The starting design is a 68-residue helical minibinder against a DUF448 domain-containing protein from Corynebacterium heidelbergense.

Target: MSTPAKACPQRTCVALRQVLPPAELLRCVVQVGSDGARTIVPDPQRKLPGRGAWLTPTMEAYALAEKRRALPRALRVPVGTSTDAVGQYIAALQRPGESPPS

Starting design: GRRLRRYEAELERLMALSDDEFDEAMERIHRRRVRKTGSEAEARRYYLAMITAFDIGDDEAILRLLAQ

The predicted pose of the binder on its target:
């Protein structure tokens, strides 16, 4: 079984360190604000330019990525770079459509 | 050593690529590895290792893979 057509692109979740299809992952990118400040933001529509880092969109994976500062490392920005927007996006995914019963 | 430093420029070039450019570069790396080793299975292991090293930002792993 050769690969005459390009195989589906592969990405590694920065938190799980596991190769997964990009469709299962949230792309995150660095944005530079008008004041020069860098933040890491979610790019779920994959429209923002540049290099992305890829994260399983669960609060568990986000928490692990935060503990290891995996997103700043993968995107080669200072360790203190804000990732709050990523967490907020993921939290919103868990709330609006589905809440597991307690 | 000294050979790993030769690959730092290539690492930086690859790190500057957009996602689409990076995917294309990794496909070229995969094809070259198939030619070099004659083994599709080994080339795929190398390709996936390279993807992982880049995606997690493990520069030492990237440099070691580039030197192989």
């Amino acid at each position: 079984m050769s690969t005459p057509a390009k195989a589906c692109p592969q990405r590694t979740c920065v938190a799980l360190r596991q190769v997964l299809p990009p469709a299962e992952l949230l792309r995150c990118v660095v944005q530079v604000g008008s004041d020069g400040a860098r933040t890491i933001v979610p790019d779920p529509q994959r429209k923002l330019p540049g290099r992305g880092a890829w994260l399983t969109p669960t609060m568990e994976a986000y928490a692990l990525a935060e503990k290891r500062r995996a997103l700043p490392r993968a995107l080669r920005v200072p360790v203190g770079t804000s990732t709050d927007a990523v967490g907020q996006y993921i939290a919103a995914l868990q709330r609006p459509g589905e809440s597991p019963p307690s | 050593g000294r050979r790993l430093r030769r690959y730092e420029a290539e690492l930086e070039r690859l790190m500057a690529l957009s996602d689409d450019e990076f995917d294309e570069a990794m496909e070229r790396i995969h094809r070259r590895r198939v030619r070099k080793t004659g083994s599709e299975a080994e080339a795929r292991r190398y390709y996936l290792a390279m993807i992982t090293a880049f995606d997690i930002g493990d520069d030492e792993a990237i440099l070691r893979l580039l030197a192989q």

The binder's third helix lies along target Gln10, Arg11 and Thr12, with its Thr52 and Asp55 hydrogen-bonding to Thr12. From the other helices, Asp19 pairs with target Arg27, Asp23 with Arg11, and Glu12 and Asp59 with Arg76, while Met15 rests against target Arg51 and Arg76. All structures and effects described here come from computation, not measurement. Each round changes the incumbent, the best binder so far.

## Round 1

With L17M/L48Q/D55T in place, the binder is predicted to underperform the incumbent. Met17 gains a backbone hydrogen bond to target Arg51, but polar Gln48 gives up leucine's packing on target Gln10 and Val19. Thr55 and the unchanged Thr52 both lack the earlier hydrogen bonds to target Thr12, so the losses plausibly outweigh the gain.

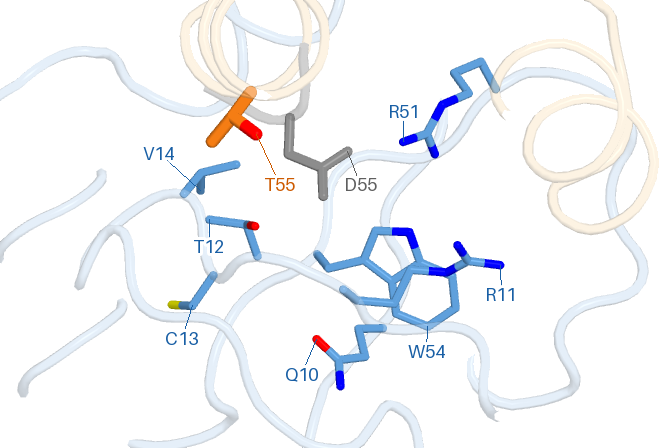
D55T near target Arg11, Thr12 and Val14, with the old side chain gray, the new one orange and target residues blue. The close-ups each come from a single predicted structure, whose polar contacts are dashed; the description keeps to bonds found in a majority of the models.

## Round 2

L17F/T52S/I56S leaves the modelled hold on the target far looser. Ser52, lacking threonine's methyl group, leaves target Thr12 and hydrogen-bonds to Arg17 instead. Binder positions 17 and 56 only graze the target before and after, making position 52 the likeliest cause.

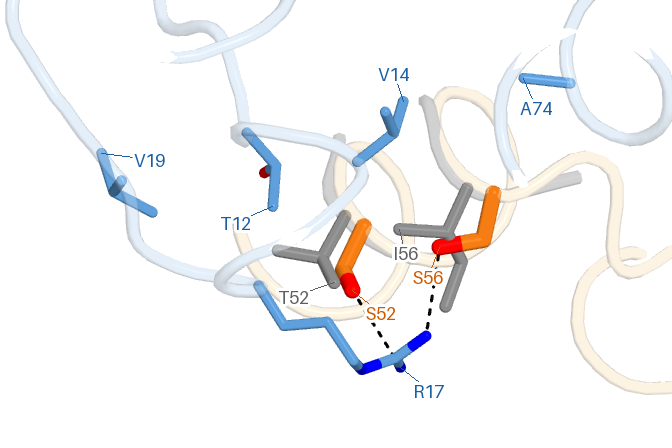
T52S and I56S with target Thr12, Val14 and Arg17.

## Round 3

In the F54Y/I56L variant, predicted recognition of the target is intact. Tyr54 keeps the backbone hydrogen bond to target Arg51 and adds packing there, while Leu56 settles against target Thr12 and Val14. Binder Glu12 loses its salt bridge, and the incumbent stays.

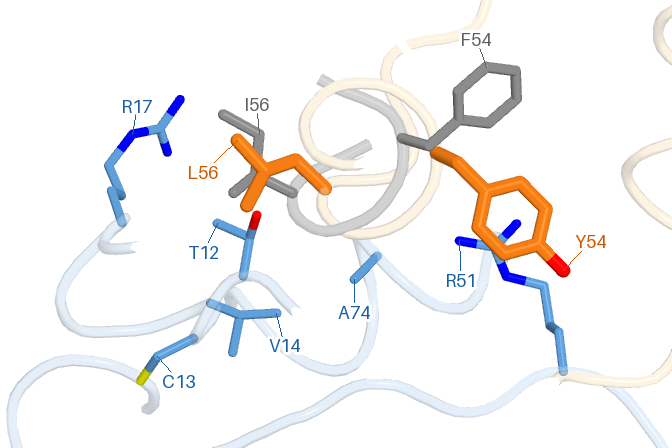
F54Y and I56L with target Thr12, Val14 and Arg51.

## Round 4

For H30Q/D55E, binding is expected to decrease. Neither residue at position 30 makes steady contact. Glu55 keeps aspartate's contacts and adds a salt bridge to target Arg11, while binder Glu12 loses its own. The longer acid may fit less well, but the contacts do not clearly explain the decline.

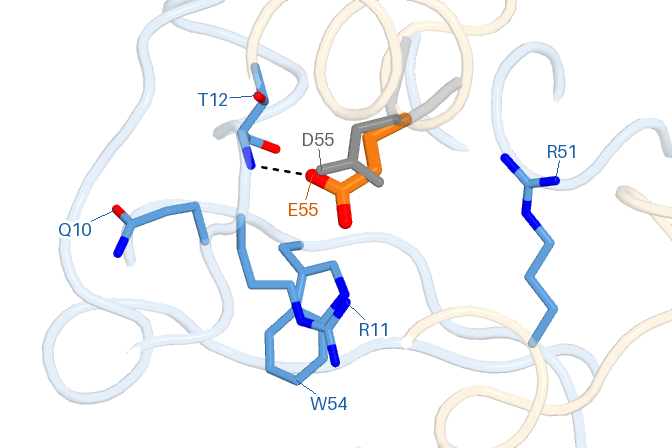
D55E with target Arg11 and Thr12.

## Round 5

With E12H/D19E/G57I, the binder falls far below the incumbent in prediction, and no reliable placement emerges. The changes alter two acids that paired with target Arg76 and Arg27 and add bulk to a loop near target Ala74. Their effects cannot be separated.

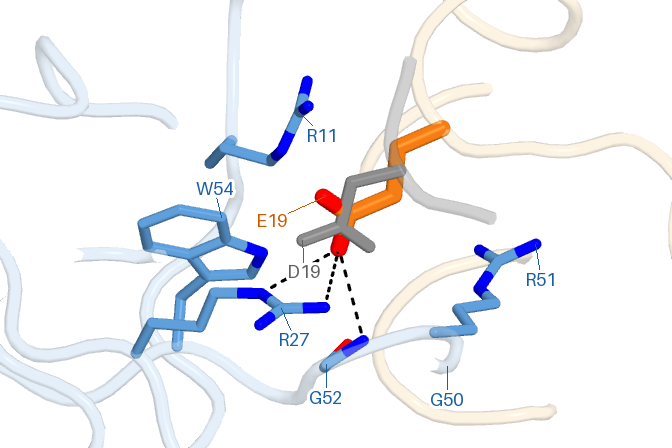
D19E with target Arg11, Arg27 and Gly52.

## Round 6

E24K leaves the predicted hold as it was. Neither side chain steadily touches the target, which probably explains why the charge reversal is tolerated. Binder Glu12 again loses its salt bridge.

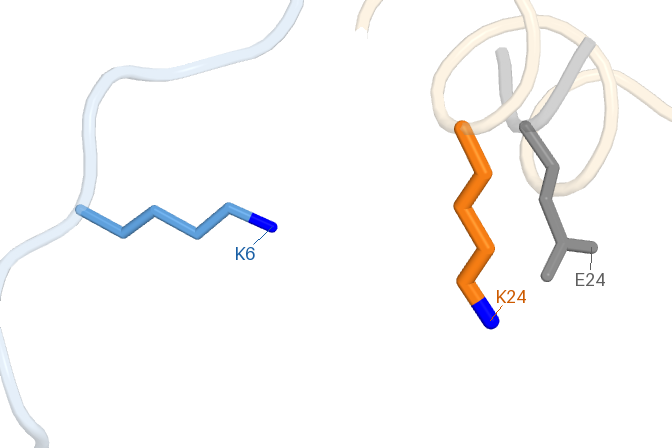
E24K with target Lys6.

## Round 7

In the M15Q/F54W/I56W variant, modelled recognition is poorer. Gln15 largely gives up methionine's packing on target Arg51 and Arg76, and Trp54 loses the backbone bond to Arg51. Trp56 reaches target Arg17, but binder Thr52 no longer packs on target Thr12. The two bulky rings may unsettle the third helix.

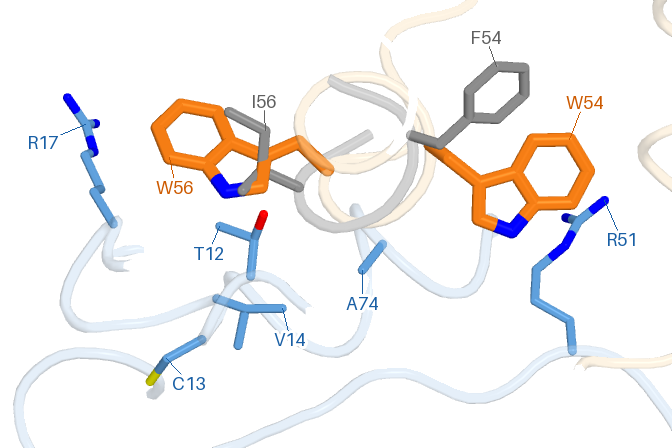
F54W and I56W with target Thr12, Arg17 and Arg51.

## Round 8

With E12D, binding is expected to stay level. The shorter acid no longer reaches target Arg76. Made alone, this change suggests that the salt bridge from binder Glu12 contributes little.

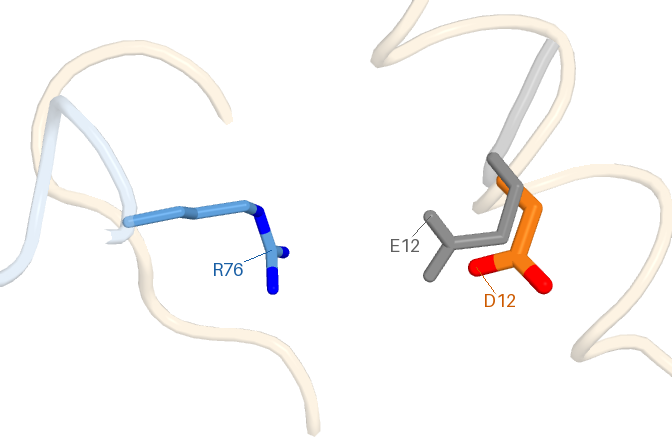
E12D with target Arg76.

## Round 9

With D19N/D59N, the binder is predicted to underperform the incumbent by a wide margin. Asn19 packs on target Arg27 and hydrogen-bonds to Arg11, and Asn59 hydrogen-bonds to Arg76, but both salt bridges are gone. The amides keep roughly the same shape, so charge appears to matter at one or both positions.

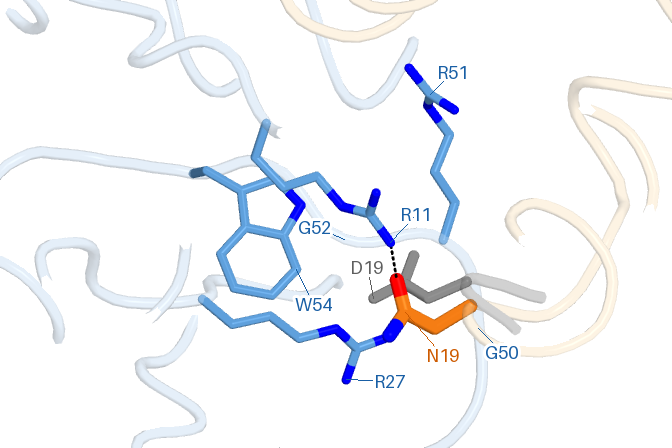
D19N with target Arg11 and Arg27.

## Round 10

D55S/G57A tightens the modelled hold and becomes the incumbent. Ala57 supplies a methyl group that packs on target Ala74, which glycine hardly touched. Ser55 still packs on target Thr12 but gives up aspartate's hydrogen bond there and its contact with Arg11. Binder Ser18 and Asp19 gain contacts around target Gly50. The alanine is a plausible source of the gain, though it is not tested alone.

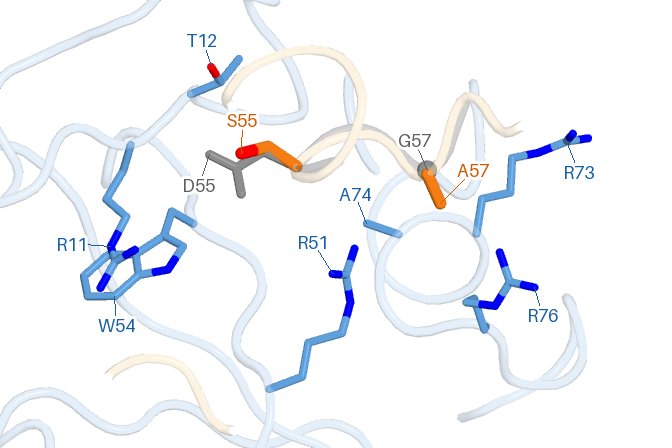
D55S and G57A with target Arg11, Thr12 and Ala74.

## Round 11

In the M15L/E27A/F54I variant, predicted recognition is better, and all three changes carry forward. Leu15 keeps the packing on target Arg76 and forms a backbone hydrogen bond to Arg51, as Ile54 also does. Position 27 makes no steady contact in either form. Binder Asp19 and Phe22 gain contacts with target Arg11 as those near Gly50 lapse, suggesting a modest reseating that no single change can claim.

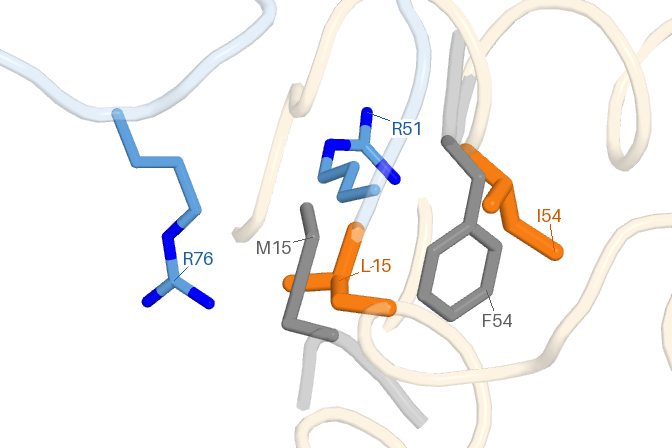
M15L and F54I with target Arg51 and Arg76.

## Round 12

For L15E/D19E, binding is expected to remain level with the incumbent. Glu15 trades leucine's contacts for salt bridges to target Arg51 and Arg76. Glu19 keeps the bridge to target Arg27 and adds one to Arg11. The extra charge pairs bring no net gain, perhaps because exposed charges are already well solvated.

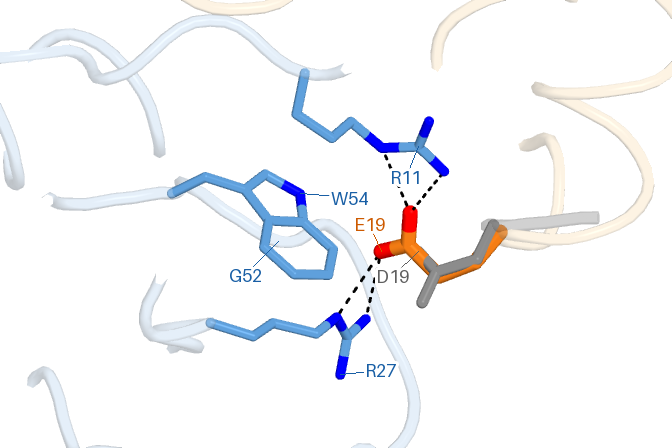
D19E with target Arg11, Arg27 and Trp54.

## Round 13

With L15Y, the binder is predicted to match the incumbent, which is retained. Tyrosine loses the backbone bond to target Arg51 but packs on both Arg51 and Arg76. Its ring seems to suit these arginines about as well as leucine does.

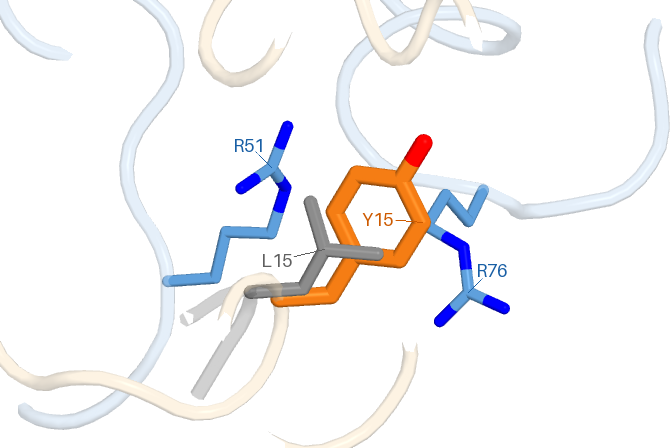
L15Y with target Arg51 and Arg76.

## Round 14

D19A leaves the computed hold far looser. Alanine keeps the backbone bond to target Arg11 and touches target Trp54, but cannot pair with Arg27. As a lone change, it gives the clearest evidence that position 19 needs a carboxylate.

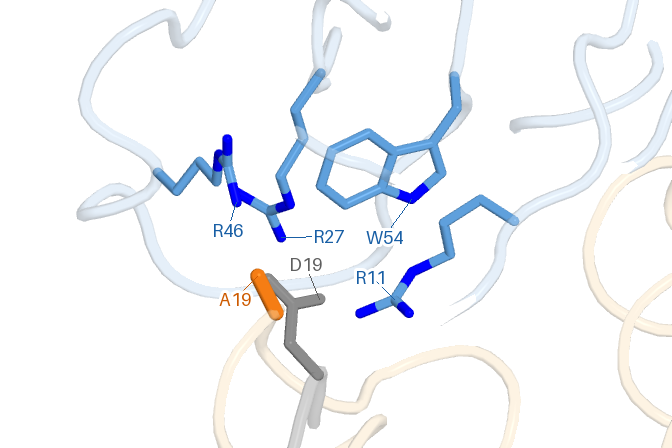
D19A with target Arg11, Arg27 and Trp54.

## Round 15

In the L48M/I54L variant, predicted recognition is poorer. Met48 still packs on target Val19, and Leu54 still bonds to target Arg51 through the backbone. Only binder Leu15's bond to Arg51 disappears, so the contacts explain little of the decline.

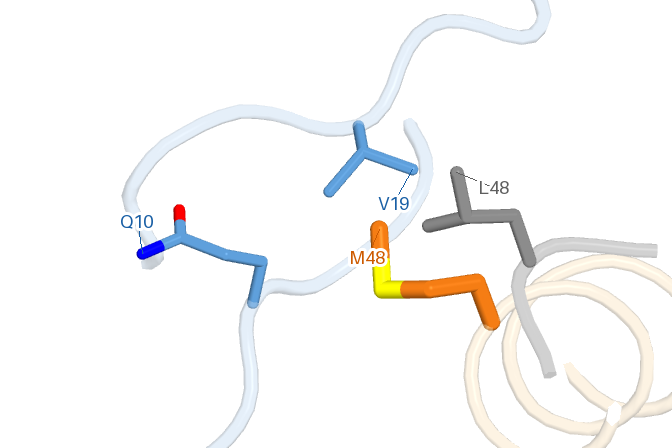
L48M with target Gln10 and Val19.

## Round 16

For D19L/I56V/A57W, binding is expected to drop sharply, and the binder finds no dependable position. Leu19 removes the acid facing target Arg27, which could suffice given round 14. Val56 also shortens a side chain that packed on target Val14 and Arg17, and Trp57 may crowd target Ala74 and Arg76.

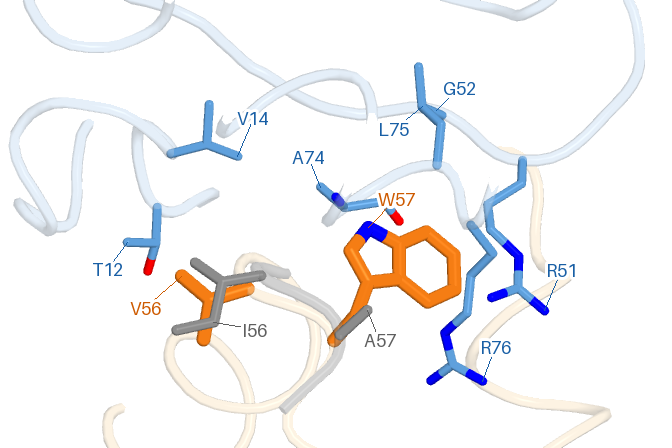
I56V and A57W with target Val14, Ala74 and Arg76.

## Round 17

With D23F/Y47N/D59Q, the binder is predicted to fare far worse than the incumbent, and its placement is uncertain. The acids that paired with target Arg11 and Arg76 are both removed, whereas binder Tyr47 was only marginally in contact. Lost charge pairing is a reasonable but unisolated explanation.

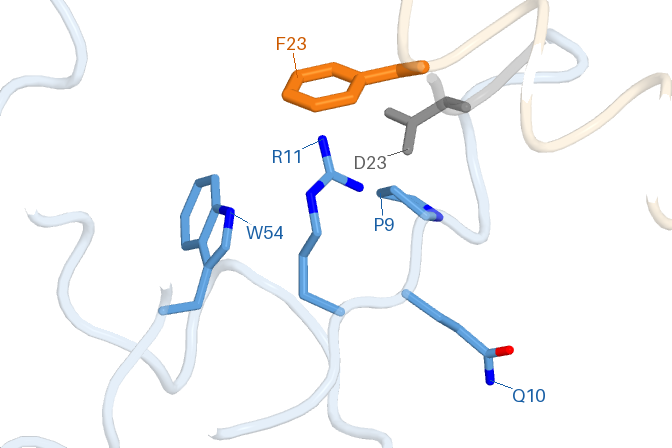
D23F, laid onto the earlier design's pose, with target Pro9 and Arg11.

## Round 18

S55D tightens the predicted hold and becomes the incumbent. The restored aspartate gives up serine's backbone bond to target Arg51, but packs on and pairs with Arg11 and hydrogen-bonds to the Thr12 backbone. Binder Asp23 loses its own bridge to Arg11. This result suggests that round 10 gained from Ala57 despite the serine.

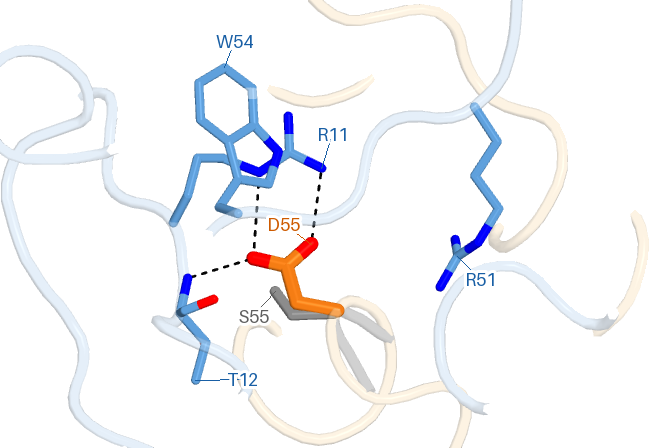
S55D with target Arg11, Thr12 and Arg51.

## Round 19

In the L14Y/T52S/I54F variant, modelled recognition is far poorer. Ser52 keeps one hydrogen bond to target Thr12 but loses the packing and backbone bond. Tyr14 and Phe54 only brush target Arg51, and binder positions 15 and 54 lose their backbone bonds to it. Both rounds containing T52S fare badly, although neither isolates it.

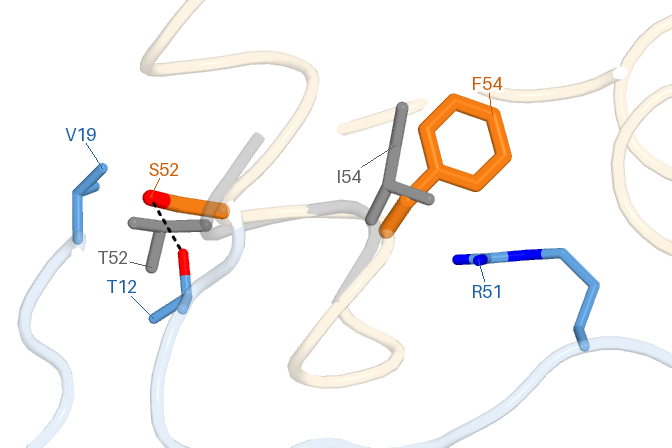
T52S and I54F with target Thr12, Val19 and Arg51.

## What the predictions favor

The best design is the round 18 variant, which differs from the start by M15L/E27A/F54I/G57A. It is predicted to bind far better than the start, with a confidently modelled interface.

Final design: GRRLRRYEAELERLLALSDDEFDEAMARIHRRRVRKTGSEAEARRYYLAMITAIDIADDEAILRLLAQ

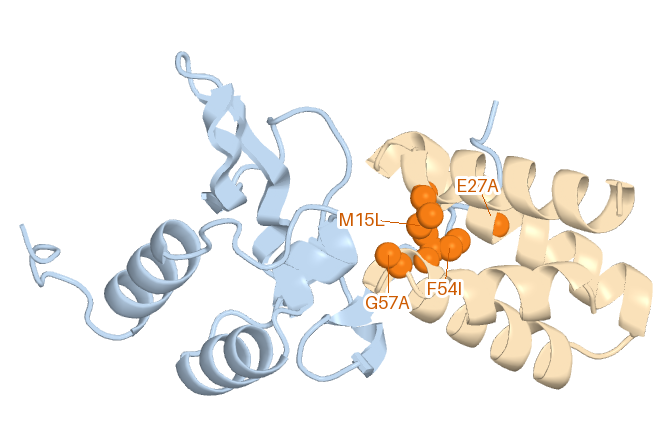
The final complex, with the target pale blue, the binder pale orange and side chains that differ from the start as orange spheres.

On this arginine-rich surface, the predictions favor well-placed acids. Binder position 19 needs one facing target Arg27, preferably the established aspartate, although glutamate is tolerated alongside L15E. Position 55 favors aspartate against target Arg11 and Thr12. Asp59, facing target Arg76, seems worth keeping but is never changed alone. The bridge from binder Glu12 is dispensable, and added charge pairs do not necessarily help.

Between the acids, the predictions favor close packing by modest side chains: binder Thr52 on target Thr12, Leu48 on Val19, Ile56 on Val14 and Arg17, and Ala57 on Ala74. Binder Leu15 and Ile54 hold target Arg51 through backbone bonds, with position 15 also accepting tyrosine. The clearest thing to avoid is a neutral residue at position 19. Serine at 52, tryptophan at 54 or 56 and bulky residues at 57 also appear unfavorable, though only in combination with other changes.